Scientist: A tyrosine sits in a loop at this site on MoaE, a molybdenum cofactor biosynthesis protein from Cyanobacteriota. An 88-residue minibinder meets it with two helices.

The target is: MEAERRDPVEATLPRLDLQLLTTSLDPLACLAAWQRQLADLPGGMPAAEAHFIGRVRGVSGQGLPLEALELEHYPAMAERRLQELALVTAQEATAVLVRHRIGQLRPGDAIVLVAVAADRRGPAQRCGQALLEGLKHDVPFWKREWVNGVGTWVEGNTPL

The starting binder is: GVSEEFALEMIEIIAEDFFETKEKYKDKLGDEIKRKEYRREMRQIVKAAYYLRRELGEEEFLEIASEVLKDNPEQKKELLDFVKNFKD

Backbone model:
Amino acid sequence: MEAERRDPVEATLPRLDLQLLTTSLDPLACLAAWQRQLADLPGGMPAAEAHFIGRVRGVSGQGLPLEALELEHYPAMAERRLQELALVTAQEATAVLVRHRIGQLRPGDAIVLVAVAADRRGPAQRCGQALLEGLKHDVPFWKREWVNGVGTWVEGNTPL
Amino acid sequence: GVSEEFALEMIEIIAEDFFETKEKYKDKLGDEIKRKEYRREMRQIVKAAYYLRRELGEEEFLEIASEVLKDNPEQKKELLDFVKNFKD
């Protein structure tokens, strides 16, 4: 029987919920809403999840008190690269949630939420880690740190 | 890296955005607020171009830009000169 006729290609792709935000990110509210949607998946609630929340540090790359972190992007490019990254890196996942801030942030603000749901913890953790590395290296965000009223652009190789 | 298809689409969007932004601020750069807006928008365009050049390498970036703007050699030159000389 070729029950795989029921579109096995689509059954192997994660469900993606990806958004860049110009306003504040509330990671716990986003997680709660996303998890409610997971209960409606065809296979039921996935058995494992991995989460990461990144926040703005209190100090600059030079160790000085940070006043603000500014994240710029080119919208069409960043959105498409994020989708391509998720499709490539999260093949073992059932569902993926990404929220990433753009614009001006203050120390302590949430920058990024990554959540991965999968059948087992290994895939959940592996996909989550790969997504985070890809966000760091492959999706173009440009960071400017504000210290003592002066903004300085930072090469973006460090996790946010 | 990035695919050729992605790069073609993005350079097309970048080129359109560049010339639309020049027109949007035509004769408005005497105003300090408008100058700041213009510089911000052009910075984003230039950084997007830099990203593609970095992902593709110089030779492939220029080949794709040439293909996208093959019917507009003056526009190609203007865009590439601007990207080359931009100072934030």

Colleague: That is target Tyr74, and the site also includes Met77, Trp142 and Trp153. All structures and binding outcomes here are computed, not measured. We compare each design with the parent, the best one so far.

Scientist: Binder Arg43, in helix 2, forms a salt bridge with target Glu72, rests on Trp153 and lies near the like-charged Arg144. Tell me what Arg43→Tyr does to affinity.

Colleague: It lowers predicted affinity sharply. Tyrosine only grazes Trp153, and binder Lys47 takes over Glu72. Arginine's reach and charge probably suit this spot despite the nearby positive charge.

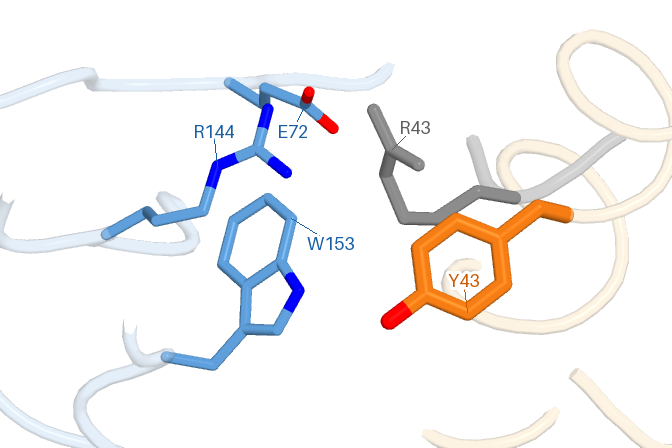
Arg43→Tyr with target Glu72, Arg144 and Trp153, showing the old side chain in gray, the new in orange and target residues in blue. Here and below, any dashes link polar atoms that lie close in one sampled model; the description keeps to bonds found in a majority of the models.

Scientist: Binder Lys47, a turn along, lies against target Trp142. Is Lys47→Arg worse at binding than the parent?

Colleague: No, they're predicted to be comparable. Arginine reaches Trp153 as well, apparently to little benefit.

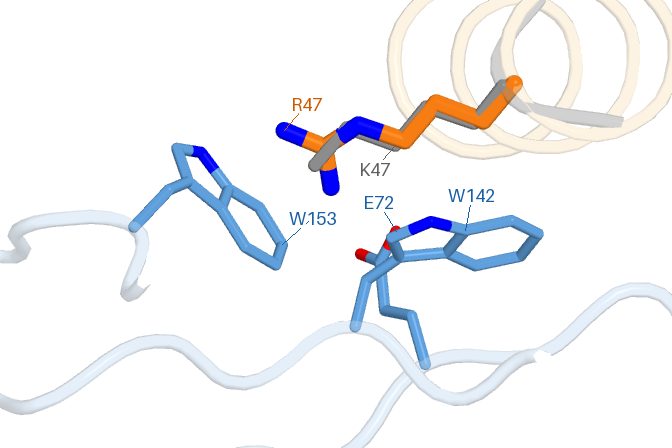
Lys47→Arg with target Glu72, Trp142 and Trp153.

Scientist: The binder's last residue, Asp88, hydrogen-bonds to target Trp153. For Lys47→Arg/Asp88→Val, which way does binding move?

Colleague: Neither way, in the prediction. Arg47 touches both tryptophans and pairs with Glu72, while Val88 hardly meets Trp153. The terminal hydrogen bond seems dispensable, at least alongside Arg47.

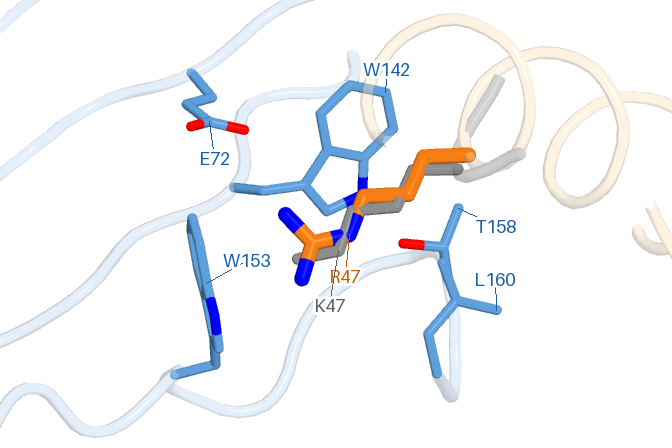
Lys47→Arg with target Glu72, Trp142, Trp153, Thr158 and Leu160.

Scientist: Back to binder Arg43, against target Glu72 and Trp153. What does Arg43→Trp do to affinity?

Colleague: Computed affinity falls a long way. Tryptophan leaves both partners for target Pro159, and new hydrogen bonds elsewhere don't compensate. A larger ring seems no substitute for arginine either.

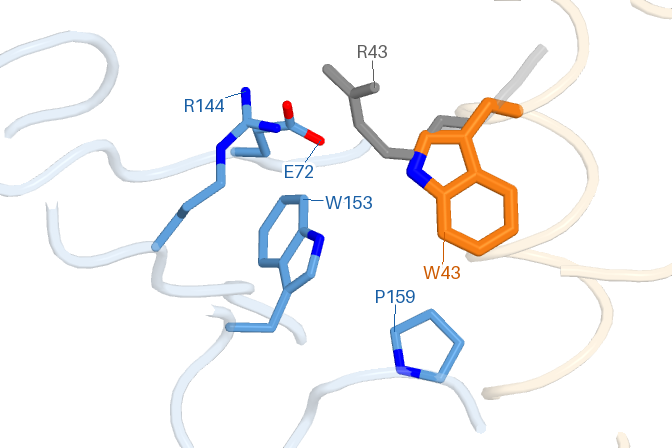
Arg43→Trp with target Glu72, Arg144, Trp153 and Pro159.

Scientist: Binder Ala48, in helix 2, nestles against target Tyr74 and Met77. Is Arg43→Phe/Ala48→Trp worse than the parent?

Colleague: Yes, it's predicted to be far worse, with no reliable placement of the binder to read contacts from. Losing arginine, crowding position 48 or both could be responsible.

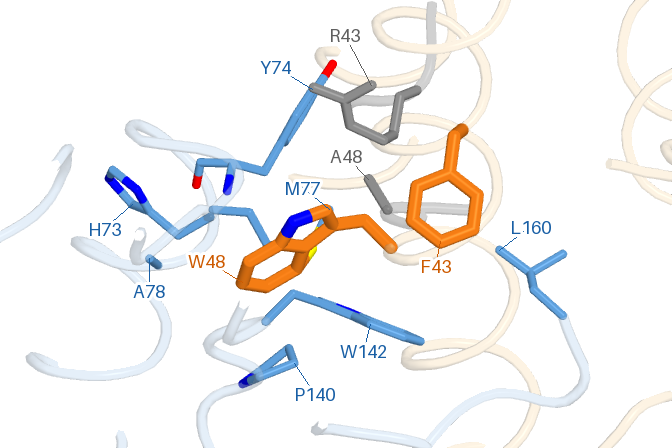
Arg43→Phe/Ala48→Trp with target residues including Tyr74, Met77, Pro140 and Trp142.

Scientist: For Ala48→Met alone, at that same contact with Tyr74 and Met77, give me the direction of any change.

Colleague: Modelled binding goes steeply downward, and again the binder's position is uncertain. This mutation isolates position 48, suggesting that alanine fits where a long side chain has no room.

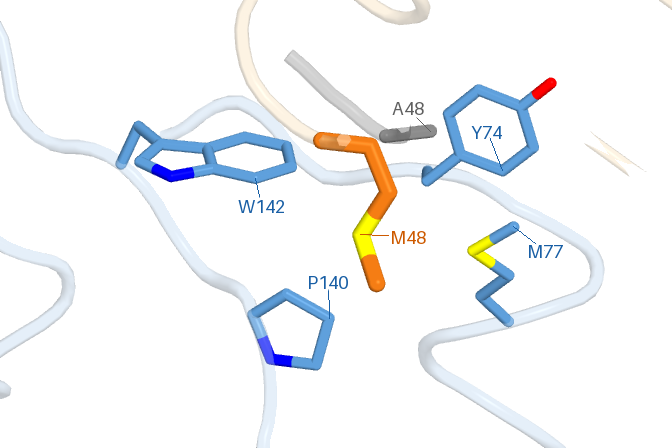
Ala48→Met with target Tyr74, Met77, Pro140 and Trp142.

Scientist: Binder Phe6, in helix 1, lies on target Arg80 and Arg81. Binder Tyr51, in helix 2, contacts Met77 and Pro140 and hydrogen-bonds to Arg81 and the Asp138 backbone. What does Phe6→Glu/Tyr51→Asp do?

Colleague: It greatly lowers expected affinity, leaving no trustworthy model of the complex. Acids might seem suited to those arginines, but they probably can't replace the rings' packing. Neither mutation can be blamed individually.

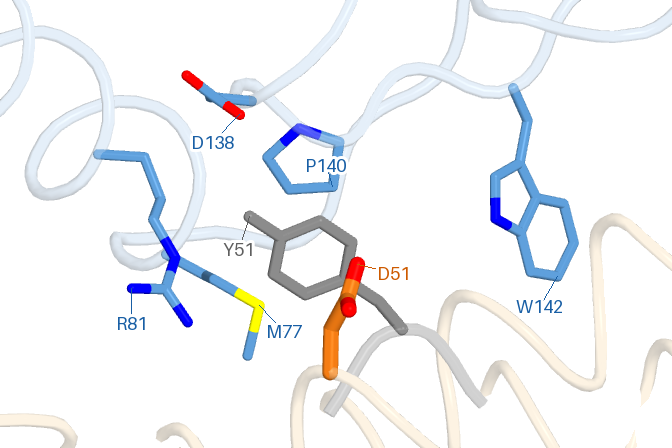
Tyr51→Asp with target Met77, Arg81, Asp138, Pro140 and Trp142.

Scientist: Binder Gln44, in helix 2, only brushes target Glu72, His73 and Tyr74. Changing it along with that phenylalanine gives Phe6→Tyr/Gln44→Lys. Is that worse than the parent?

Colleague: No, predicted binding is similar. Tyr6 keeps both arginine contacts, touches Met77 and hydrogen-bonds to its backbone, while Lys44 leans on Glu72. Keeping the ring probably preserves the fit, though the added contacts bring no clear gain.

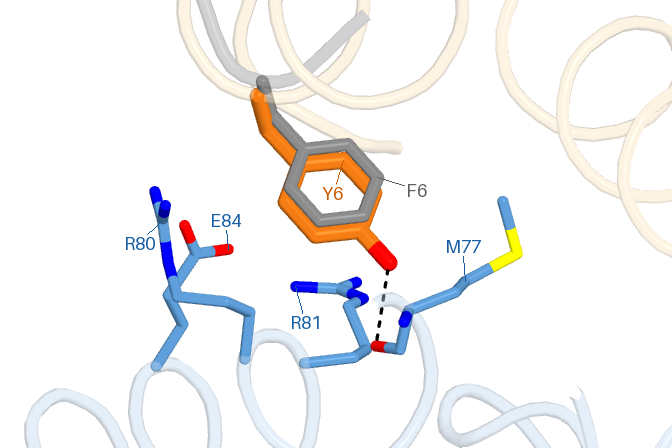
Phe6→Tyr with target Met77, Arg80, Arg81 and Glu84.

Scientist: Binder Lys47 still rests on target Trp142. Which way does Lys47→Phe move binding?

Colleague: Upward: predicted binding improves, and this becomes the parent. Phenylalanine lies against both Trp142 and Trp153. Arginine reached both too, so the benefit probably comes from putting an uncharged aromatic ring against them.

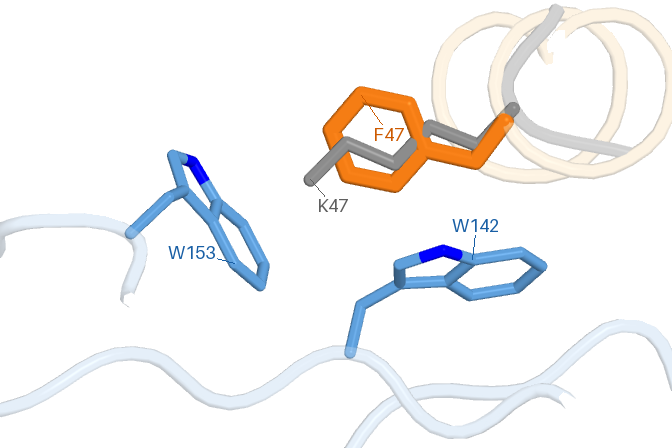
Lys47→Phe with target Trp142 and Trp153.

Scientist: Binder Ile13, in helix 1, touches target Tyr74, and Arg43 still meets Glu72 and Trp153. Tell me what Ile13→Pro/Arg43→Asn does to affinity.

Colleague: It lowers it severely in the prediction. Pro13 scarcely reaches Tyr74, and Asn43 has no lasting target contact, although binder Arg40 and Gln44 pick up Glu72. Proline may disturb the helix and asparagine may be too short, but their effects can't be separated.

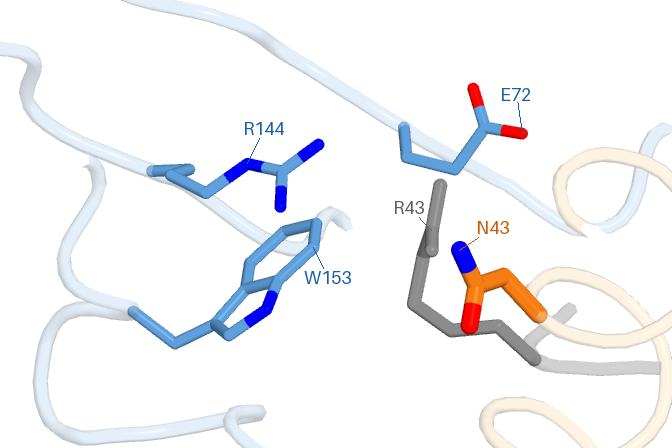
Arg43→Asn with target Glu72, Arg144 and Trp153.

Scientist: Take Ile13 on Tyr74 again, with the lightly engaged Gln44. Is Ile13→Leu/Gln44→Ile worse than the parent?

Colleague: No, it's predicted to bind better, and both mutations carry forward with Phe47. Ile44 packs against target Glu72 and Tyr74, and the backbones of binder Leu13 and Ile14 hydrogen-bond to Tyr74. The Glu72 salt bridge passes from binder Arg43 to Arg40. The pair may seat the tyrosine more snugly, though neither mutation earns the credit alone.

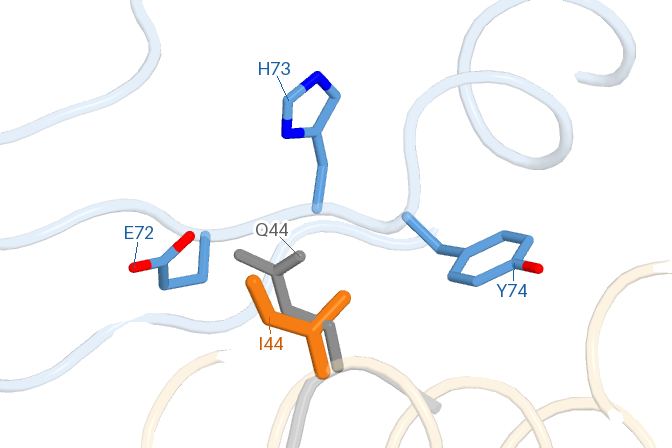
Gln44→Ile with target Glu72, His73 and Tyr74.

Scientist: Binder Phe47 now contacts both target tryptophans. For Phe47→Arg, what is the direction of any change?

Colleague: There's no clear shift in computed binding, so Phe47 stays. Arginine keeps both tryptophans, binder Arg43 regains Glu72, and binder Tyr50 meets target Leu160. Those gains may offset losing the ring, so phenylalanine's advantage seems to depend on its surroundings.

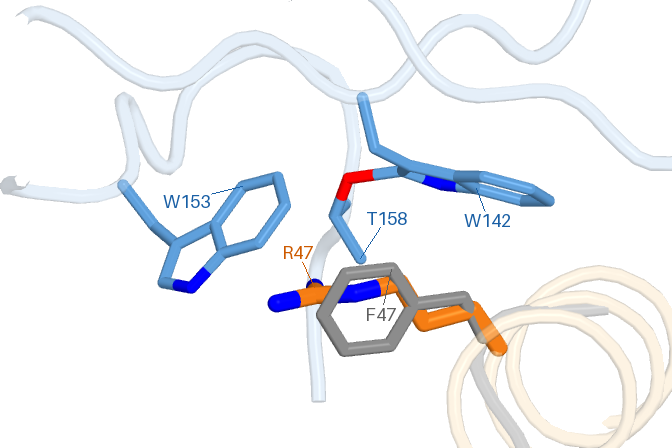
Phe47→Arg with target Trp142, Trp153 and Thr158.

Scientist: Binder Asp17, in helix 1, both hydrogen-bonds to target Tyr74 and presses against it. What does Asp17→Asn do to affinity?

Colleague: It lowers predicted affinity. Asparagine keeps the hydrogen bond but loses the packing. The two are similar in size, so the charged carboxylate may be the better partner for tyrosine's hydroxyl.

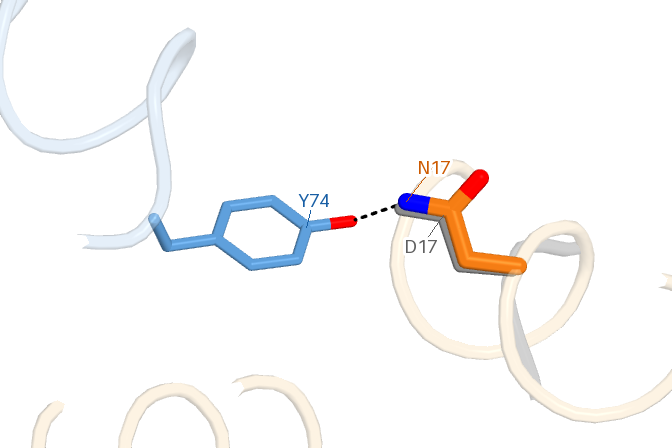
Asp17→Asn with target Tyr74.

Scientist: At that same Tyr74 contact, is Asp17→Leu worse than the parent?

Colleague: Yes, much worse by prediction. Leucine touches Tyr74, but its side chain can't hydrogen-bond. The backbone bonds from binder Leu13 and Ile14 also vanish, along with Ile14's packing. Aspartate probably holds the tyrosine in place for those neighbours.

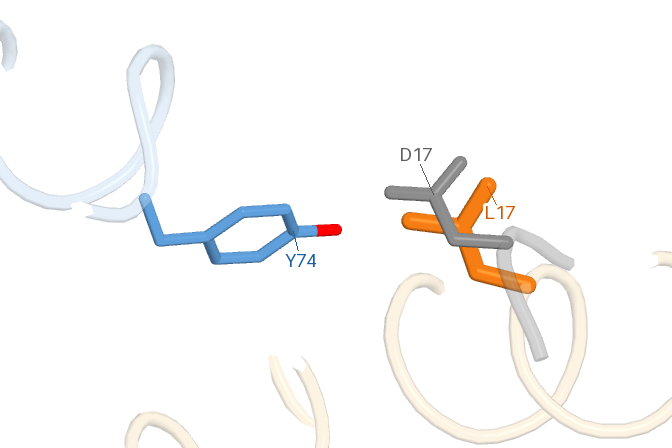
Asp17→Leu with target Tyr74.

Scientist: Binder Phe6 lies on target Arg80 and Arg81, and Ala48 on Tyr74 and Met77. Which way does Phe6→Trp/Ala48→Ile take binding?

Colleague: Far downward in the prediction, with no dependable bound arrangement. That fits crowding at position 48, as with methionine, although Trp6 may also contribute.

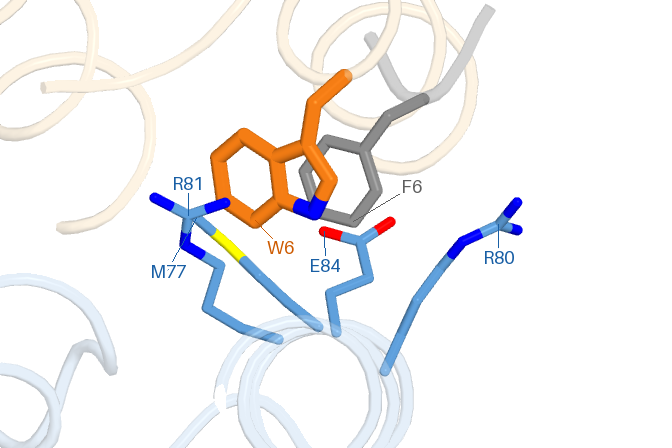
Phe6→Trp with target Met77, Arg80, Arg81 and Glu84.

Scientist: Which design comes out best overall?

Colleague: Ile13→Leu/Gln44→Ile/Lys47→Phe. It is predicted to bind far better than the starting binder, and its interface is modelled with confidence.

Its sequence is: GVSEEFALEMIELIAEDFFETKEKYKDKLGDEIKRKEYRREMRIIVFAAYYLRRELGEEEFLEIASEVLKDNPEQKKELLDFVKNFKD

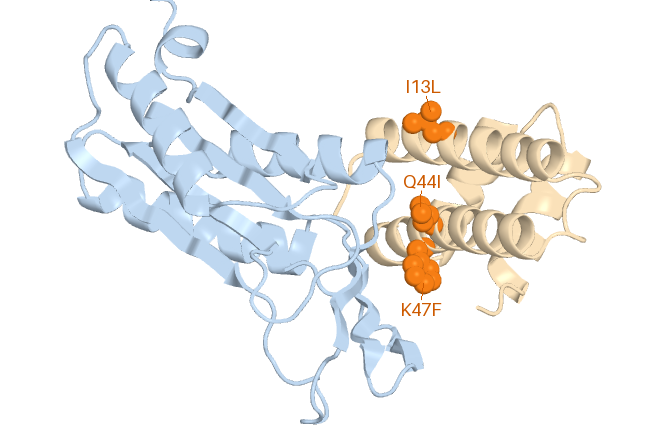
The whole final complex, with the target in pale blue, the binder in pale orange and the side chains that differ from the start as orange spheres.

Scientist: So what does this target want from a binder?

Colleague: The predictions favor surrounding target Tyr74 with both packing and hydrogen bonds: aspartate at binder position 17, with Leu13 and Ile44 as a pair. Position 48, against Tyr74 and Met77, does best as a small alanine. Phenylalanine at 47 suits the two tryptophans, though arginine is comparable in the final setting. Arginine is favored at 43, where it rests on Trp153 even after binder Arg40 takes over Glu72.

They also favor keeping the rings that face the target's helix: Tyr51 on Met77, and phenylalanine or perhaps tyrosine at 6 along Arg80 and Arg81. They argue against bulk at 48, aromatic rings at 43 and losing the carboxylate at 17. Proline at 13 and acids at 6 and 51 look best avoided too, though that evidence comes only from paired mutations.